# Reading an antibody interface on a lipoate--protein ligase

The target is a lipoate--protein ligase from the Asgard group, possibly just one domain of it. Its site spans exposed strands, a loop and an acidic helix. The binder is an antibody Fv.

Target sequence: MGSAELKVPDGKLVEATVKISQGKIKEIRITGDFYMHPEEQIEKLEKALIGVPVEKVNEAITKFFKKKQITLVGVRPEDFAKVILMASRK

Starting binder: VH: EVQLVQSGAEVKKPGESLKISCKGSGYDFTNYFMGWVRQMPGEGLEWLGIIEPFFGHAKYSPSFQGQVTISVDKSINTAYLHWSSLKASDTAMYFCARFPRGGGSYPGGENNDPPWGQGTLVTVSS VL: EIQMTQSPSTLSASVGDRVTITCRASQSFYDAVAWYQQKPGKAPKLLIYKTTFLASGVPSRFSASGSGTEFTLTISGLQPDDFATYYCQQYSFRRWAFGQGTKVEIK

This is the structural model for those sequences.
């Protein structure tokens, strides 16, 4: 189980905690002081990442945000991918 | 409905241990932080710390680091505040409150109804 | 750690008065400030979130503004139910800071 945080330049803090099993995300929590609306989308993002191979995290995150009307302030979708990959290496 | 129900008032002596609880209901317990706030008699609100309930990772105010332990039992939707050795200066009202994980805007998330527990009065006297 | 300094500590006012409470942050870390009302023996009640937005059910006589390090709560036309203690709070994932409170008392 690994954890990492990322302070986005001119942005907000995002933190991820992950548990990896057989190269895939088994459990994940994304936290921070960024803003996401609708709020429940953070839980849905986490659920969408369960079972995703670590090397496919960027792709999965891009796909998650592409089709949705989500307001995201203080971080970008790629910042989530970055902090998750950082957490997966710990 | 969202509710946070705290354990009852406690009267203790210095040096005794104590664990108080905050049980959440009406929501997905692991989807929110749980925070603890202290209010000493006649004084203001002081943040003690928060816990992310899914992994059980707690963060503490620097003023309270090492003085209390925050924990959860997510199987019964309950957060705890624990002292191993109480001091008279621990006499206070203690509140739990839930906070959004990714809504760094305000407690209670977008519904504008941040639930607070009713408070637990802890009295520590010799 | 962010510190919030609230003034005044006590404010005496009459029903119908306009009162203003000021809160200053030690640094401009995040512009999300909340304001709470608390009556003795009760949990705090949220009044304002995201610096300026009224919480559900809060009367329009409450308003707030601010940016950077300075934030205000204003009560226009004070009512008997408004005699209470008010707290500002700046919050982030790991940094919650309350002001020390302003007690609004009957003159």

All structures and binding outcomes here are computed predictions, not laboratory measurements. Numbering runs sequentially along each chain rather than following an antibody scheme. Binder residues are marked heavy or light; unmarked residues are the target's. Each round makes replacements in the baseline, the best design so far, and is judged against it.

## Round 1: light A32L

Does light A32L strengthen the binder's hold on the target?

Result: No, predicted binding weakens.

Light Ala32, in CDR-L1, has no steady target contact, and leucine only grazes Lys12. The extra bulk apparently finds little to pack against, though the contacts do not explain the loss. Alanine stays.

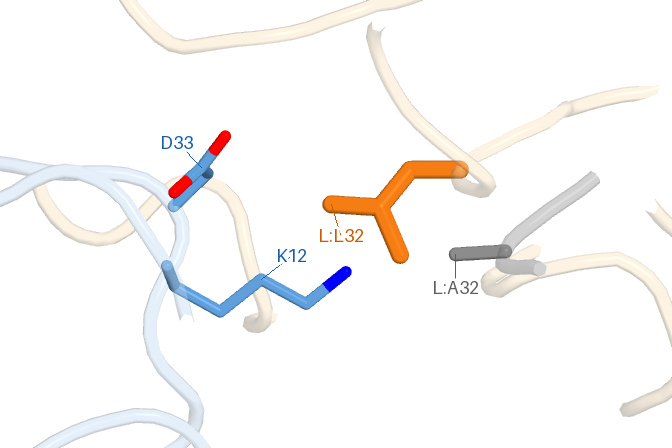
Light A32L near target Lys12 and Asp33, with the old side chain gray, the new one orange and target residues blue. Each close-up shows one of several predicted models, with close polar atoms joined by dashes; the text follows the consensus of the predictions, so the two can differ.

## Round 2: heavy F54I

After heavy F54I, does binding go down?

Result: Yes, it is predicted to fall sharply.

Heavy Phe54, in CDR-H2, rests against Glu27 and Arg29. With isoleucine, the complex cannot be placed reliably, so the new contacts are unknown. A flat ring may cover these long side chains better than a branched group can. Phenylalanine stays.

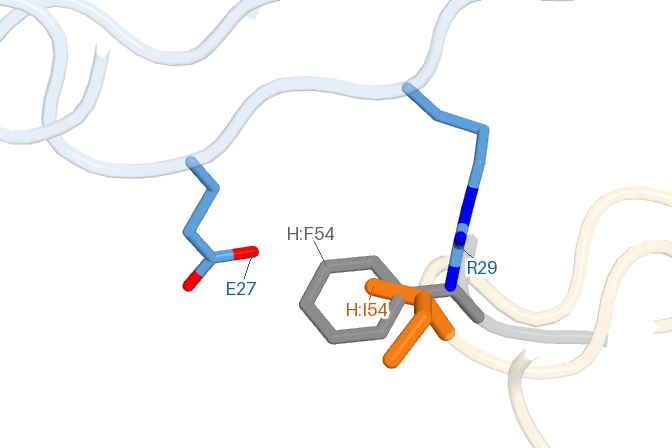
Heavy F54I near target Glu27 and Arg29.

## Round 3: heavy H57K + light Y30D + light F93H

Can you make these three replacements without losing binding?

Result: Yes, modelled binding improves.

Heavy His57 only brushes Met1 and Thr17, whereas lysine hydrogen-bonds to Ser3 and lies against Thr17. Light Tyr30 skims Lys12, whereas aspartate forms a salt bridge with it, despite nearby Asp33. Light Phe93 contacts Glu15, Thr31 and Gly32; histidine sits on Gly32 and Asp33, hydrogen-bonding to the latter through its backbone.

Polar partners plausibly suit this polar surface, but no single replacement can claim the gain. All three enter the baseline.

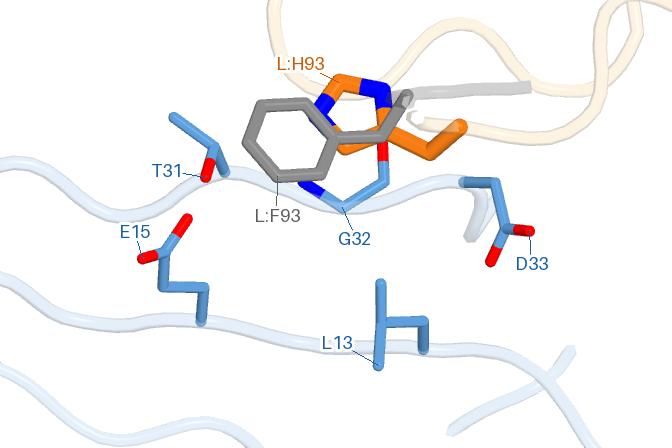
Light F93H near target Glu15, Thr31, Gly32 and Asp33.

## Round 4: heavy S105L

Would heavy S105L make binding worse or better?

Result: Neither; the prediction is about level.

Heavy Ser105, in CDR-H3, touches Tyr35, while leucine finds no lasting partner. Gains and losses elsewhere may offset each other: heavy Arg101 gains a hydrogen bond to the Ile30 backbone, while heavy Glu110 loses one to the Glu39 backbone. The baseline keeps serine.

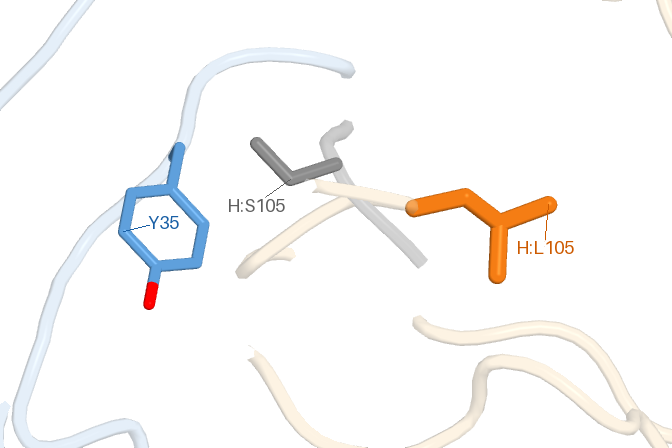
Heavy S105L near target Tyr35.

## Round 5: heavy G102L + heavy G103P + light S92L

Does this combination improve or worsen binding?

Result: It improves predicted binding.

Both heavy glycines only skim Gly32 and Phe34. Heavy Leu102 now nestles against Thr31, Phe34 and Ile42, a largely nonpolar patch suited to leucine. Heavy Pro103 remains marginal, and light position 92 goes from grazing Asp33 to resting on it.

Covering the patch may outweigh the salt bridge lost between heavy Glu52 and Arg29, although the replacements are not tested separately. All three carry forward.

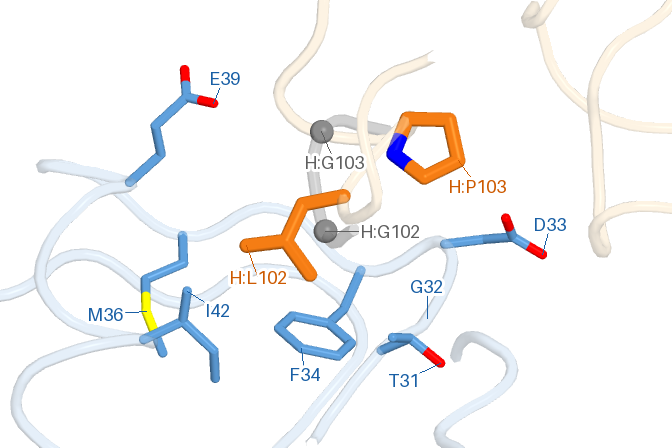
Heavy G102L + heavy G103P near target Thr31, Gly32, Asp33, Phe34 and Ile42.

## Round 6: heavy R101Q

Does the heavy R101Q variant retain less affinity than the baseline?

Result: Yes, it is expected to retain less.

Heavy Arg101 lies on Thr31 and forms a salt bridge with Glu46. Glutamine hydrogen-bonds to Glu46 and the Ile30 backbone but lacks the charge. That charge pairing seems worth more than relief from repulsion by nearby Arg29. Arginine stays.

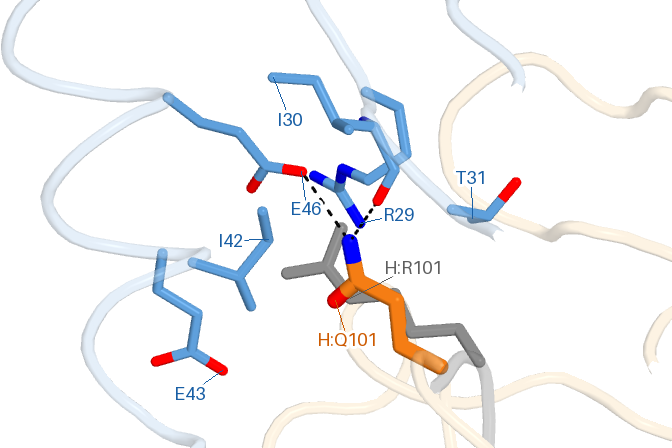
Heavy R101Q near target Arg29, Ile30, Thr31 and Glu46.

## Round 7: heavy P103A

Does heavy P103A tighten the binder's grip?

Result: Yes, computed binding strengthens.

Proline hardly reaches Gly32 and Asp33. Alanine settles against Asp33 and makes a backbone-to-backbone hydrogen bond with Gly32, while heavy Gly104 gains similar bonds with Asp33 and Phe34. Alanine has the backbone NH that proline lacks, which probably helps the two main chains pair. Heavy Lys57 also gains a hydrogen bond to Thr17. Alanine joins the baseline.

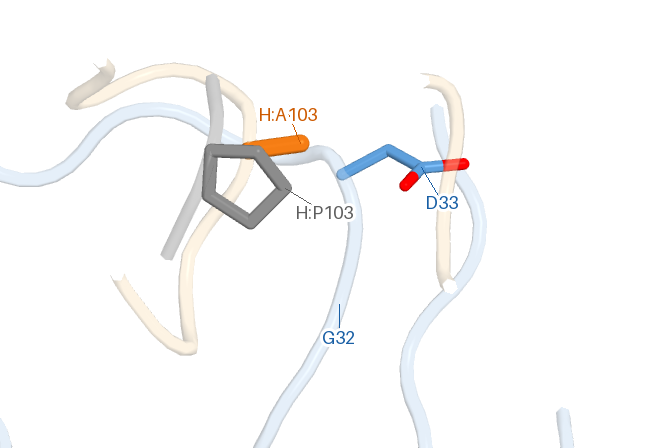
Heavy P103A near target Gly32 and Asp33.

## Round 8: heavy F54P + heavy F55V + heavy K57M

After these CDR-H2 replacements, does binding go down?

Result: Yes, the predicted drop is large.

Heavy Pro54 keeps Arg29 but loses Glu27. Heavy Phe55 spans Met1, Thr17, Glu27, Ile28 and Arg29, whereas valine merely brushes Arg29. Heavy Met57 gives up lysine's hydrogen bonds to Ser3 and Thr17 and its salt bridge with Glu15. Losing both aromatic coverage and polar anchoring probably explains the drop. None is kept.

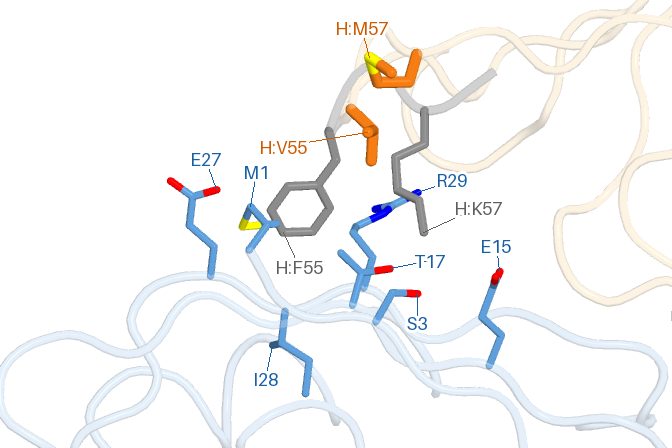
Heavy F55V + heavy K57M near target Ser3, Glu15, Thr17, Glu27 and Arg29.

## Round 9: heavy F54D + heavy G109S

Can you make this pair without losing binding?

Result: No, modelled binding drops steeply.

Heavy Asp54 forms a salt bridge with Arg29 but loses the ring's contact with Glu27. Heavy Ser109, in CDR-H3, preserves glycine's backbone hydrogen bond to Glu39. Together with round 2, this suggests that charge pairing cannot stand in for the ring. The baseline stands.

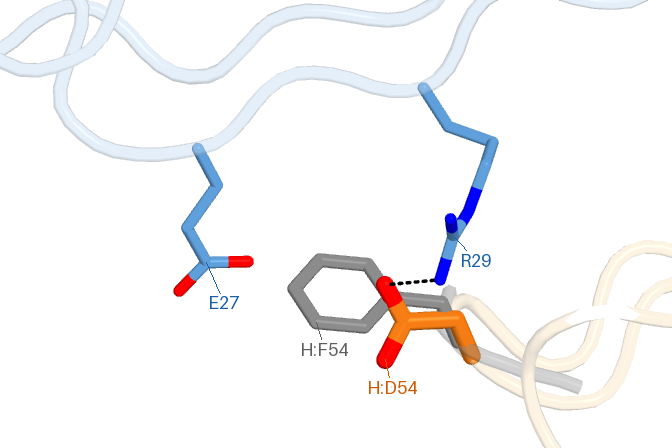
Heavy F54D near target Glu27 and Arg29.

## Round 10: heavy F54I + heavy L102I + heavy G109V

Would these replacements make binding worse or better?

Result: Worse, by prediction.

Heavy Ile54 touches Arg29 but not Glu27. Heavy Ile102 keeps Phe34 and Ile42 but loses Thr31, and heavy Val109 loses the backbone bond to Glu39. Each side chain branches close to the backbone and may fit less well, but only heavy F54I has been tested alone. None is kept.

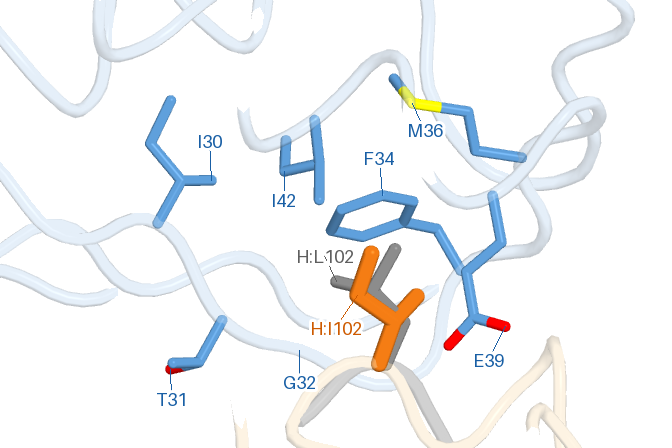
Heavy L102I near target Thr31, Phe34 and Ile42.

## Round 11: heavy T30E + heavy R101Y + light D30N

Does this set improve or worsen binding?

Result: It greatly worsens predicted binding.

Heavy position 30, in CDR-H1, only grazes Arg29 either way. Heavy Tyr101 keeps the Thr31 contact and Gly32 backbone bond but loses the Glu46 salt bridge and Ile30 bond. Light Asn30 trades its salt bridge with Lys12 for a hydrogen bond to Asp33. Although light Asp31 picks up Lys12, the lost charge pairs are a plausible cause. The baseline stands.

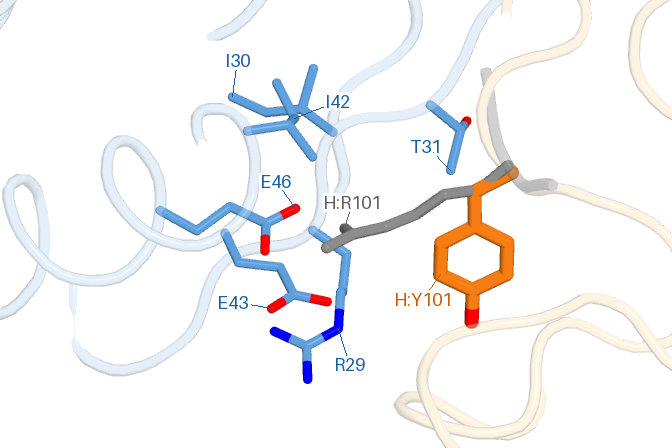
Heavy R101Y near target Ile30, Thr31 and Glu46.

## Round 12: heavy P100S + light R94K

Does this variant retain less affinity than the baseline?

Result: No, it is predicted to hold more.

Heavy Pro100 has no steady partner, whereas serine hydrogen-bonds to Glu39. Light Arg94, in CDR-L3, pairs with Glu5 and Glu15; lysine keeps only Glu15. Elsewhere, heavy Thr30 gains a backbone hydrogen bond to Arg29, heavy Glu52 settles against Arg29, and heavy Phe55 reaches Val18. The gain may reflect better overall seating. Both replacements enter the baseline.

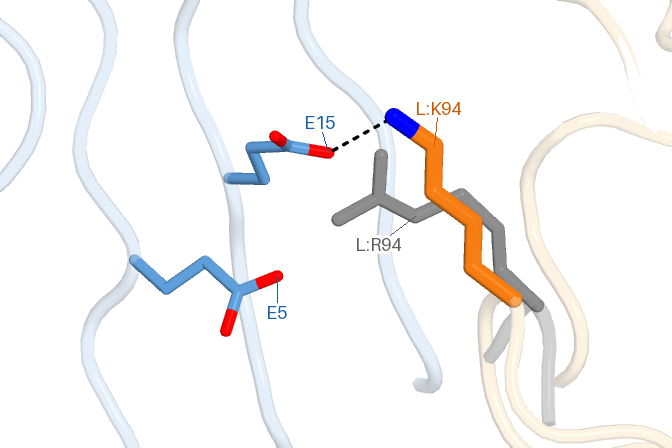
Light R94K near target Glu5 and Glu15.

## Round 13: heavy R101N + light L92N

Does this pair strengthen the binder's hold?

Result: No, computed binding weakens.

Heavy Asn101 keeps its Thr31 and Gly32 contacts but loses Glu46 and Ile30. Light position 92 now only skims Asp33, with either residue. Like glutamine and tyrosine, asparagine is neutral, again suggesting that heavy position 101 needs a positive charge. Neither is kept.

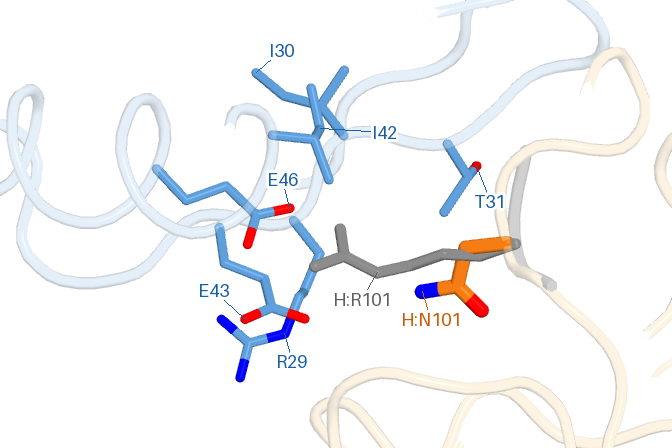
Heavy R101N near target Ile30, Thr31 and Glu46.

## Round 14: heavy T30W + heavy K57Q + heavy S105H

After these replacements, does binding go down?

Result: Yes, it is expected to decline.

Heavy Trp30 loses the backbone bond to Arg29, and heavy Gln57 loses lysine's links to Ser3, Thr17 and Glu15. Where serine only skims the surface, heavy His105 lies against Tyr35, Met36 and Glu39 and hydrogen-bonds to the Met36 backbone. Those additions apparently fail to repay the losses. The baseline stands.

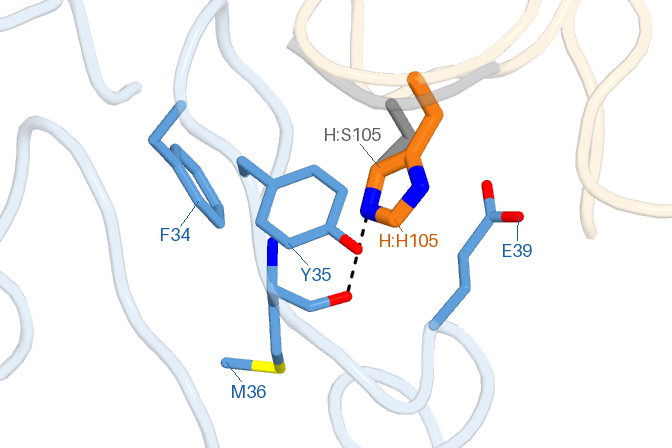
Heavy S105H near target Tyr35, Met36 and Glu39.

## Round 15: heavy E52Y + heavy S105P + heavy G109P

Can you make these three replacements and preserve binding?

Result: No, predicted binding falls sharply.

Heavy Tyr52, in CDR-H2, adds Thr31 to glutamate's Arg29 contact. Both prolines lose the faint contacts of their predecessors and may constrain CDR-H3. Heavy Thr30 loses its bond to Arg29, and heavy Asn31 leaves Glu43. This round alone cannot apportion the loss. None is kept.

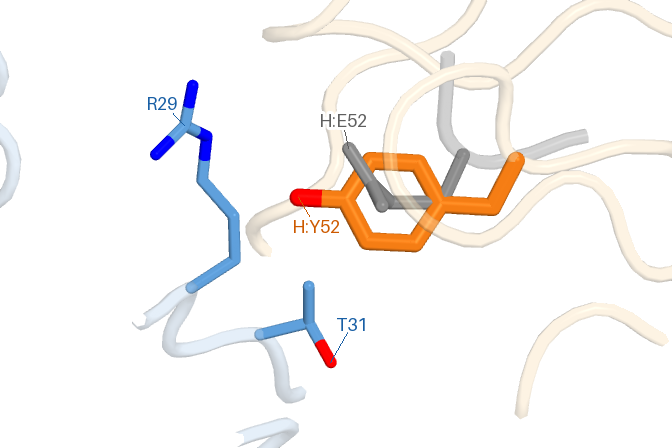
Heavy E52Y near target Arg29 and Thr31.

## Round 16: heavy F54K + heavy F55Y + heavy R101E

Would this combination make binding worse or better?

Result: Much worse, according to the prediction.

No reliable bound arrangement emerges, so new contacts are unknown. In the baseline's geometry, heavy Lys54 would bring positive charge toward Arg29, heavy Glu101 would face negative Glu46, and heavy Tyr55 would add a hydroxyl to a closely packed ring. Repulsion is plausible but unproven. The baseline stands.

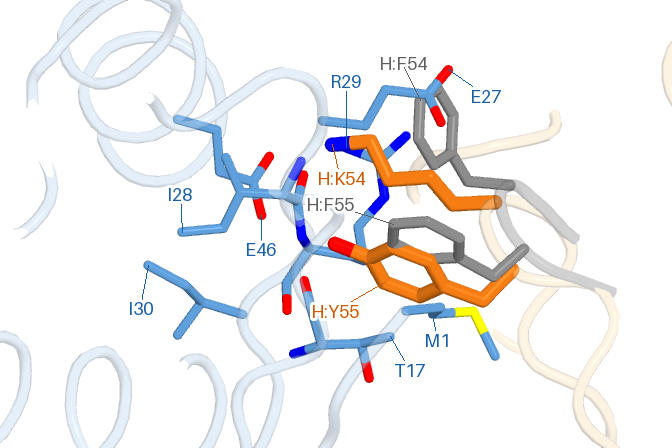
Heavy F55Y + heavy F54K, laid onto the earlier design's pose, near target Thr17, Glu27, Ile28 and Arg29.

## Round 17: heavy E52Y

Does heavy E52Y alone improve or worsen binding?

Result: It worsens modelled binding by a wide margin.

Tyrosine again touches both Arg29 and Thr31, but its neighbors shift. Heavy Phe54 gains Met1 and Ile28, heavy Phe55 loses Val18 and Glu27, and heavy Thr30 loses its bond to Arg29. The bulky ring probably disturbs their fit, and it also removes a negative charge beside Arg29. Round 15's prolines are therefore not needed for a large loss. Glutamate stays.

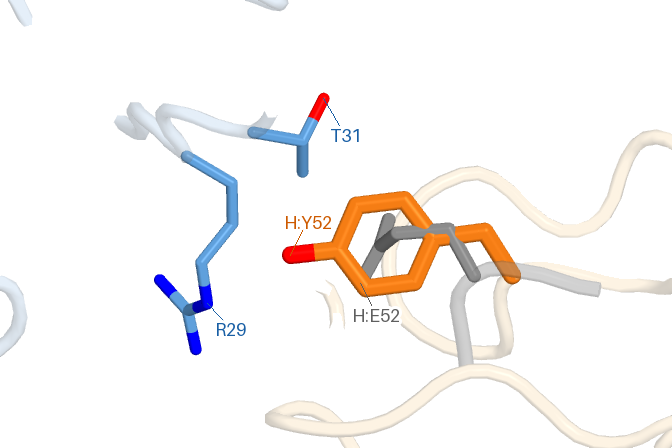
Heavy E52Y near target Arg29 and Thr31.

## What this target wants

The best design comes from round 12 and is predicted to bind far better than the start, with a confidently modelled interface. It carries heavy H57K + P100S + G102L + G103A and light Y30D + S92L + F93H + R94K.

Final binder: VH: EVQLVQSGAEVKKPGESLKISCKGSGYDFTNYFMGWVRQMPGEGLEWLGIIEPFFGKAKYSPSFQGQVTISVDKSINTAYLHWSSLKASDTAMYFCARFSRLAGSYPGGENNDPPWGQGTLVTVSS VL: EIQMTQSPSTLSASVGDRVTITCRASQSFDDAVAWYQQKPGKAPKLLIYKTTFLASGVPSRFSASGSGTEFTLTISGLQPDDFATYYCQQYLHKRWAFGQGTKVEIK

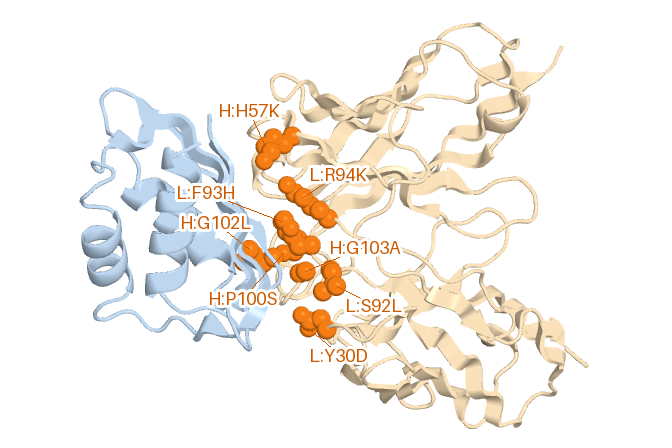
The final complex, with the target pale blue, the binder pale orange and side chains that differ from the start as orange spheres.

In CDR-H2, the predictions favor heavy Phe54 and Phe55 over the strand surface around Glu27 and Arg29, heavy Glu52 beside Arg29, and heavy Lys57 reaching Ser3, Glu15 and Thr17. In CDR-H3, they favor positive heavy Arg101 facing Glu46, nonpolar heavy Leu102 on Phe34 and Ile42, and small heavy Ala103 and Gly104 pairing with the backbone from Gly32 to Phe34. Heavy Ser100 offers Glu39 a hydroxyl.

On the light chain, the favored design is polar: light Asp30 and Asp31 meet Lys12, light His93 hydrogen-bonds to Glu15 and Thr31, and light Lys94 and Arg95 pair with Glu15 and Asp33, respectively. Support is firmest for heavy positions 52, 54, 101 and 103, where replacements are tested alone.

The predictions argue against losing the ring at heavy 54 or the positive charge at heavy 101, and against tyrosine at heavy 52, proline at heavy 103 and leucine at light 32. They favor keeping these fitted contacts over adding new ones at their expense.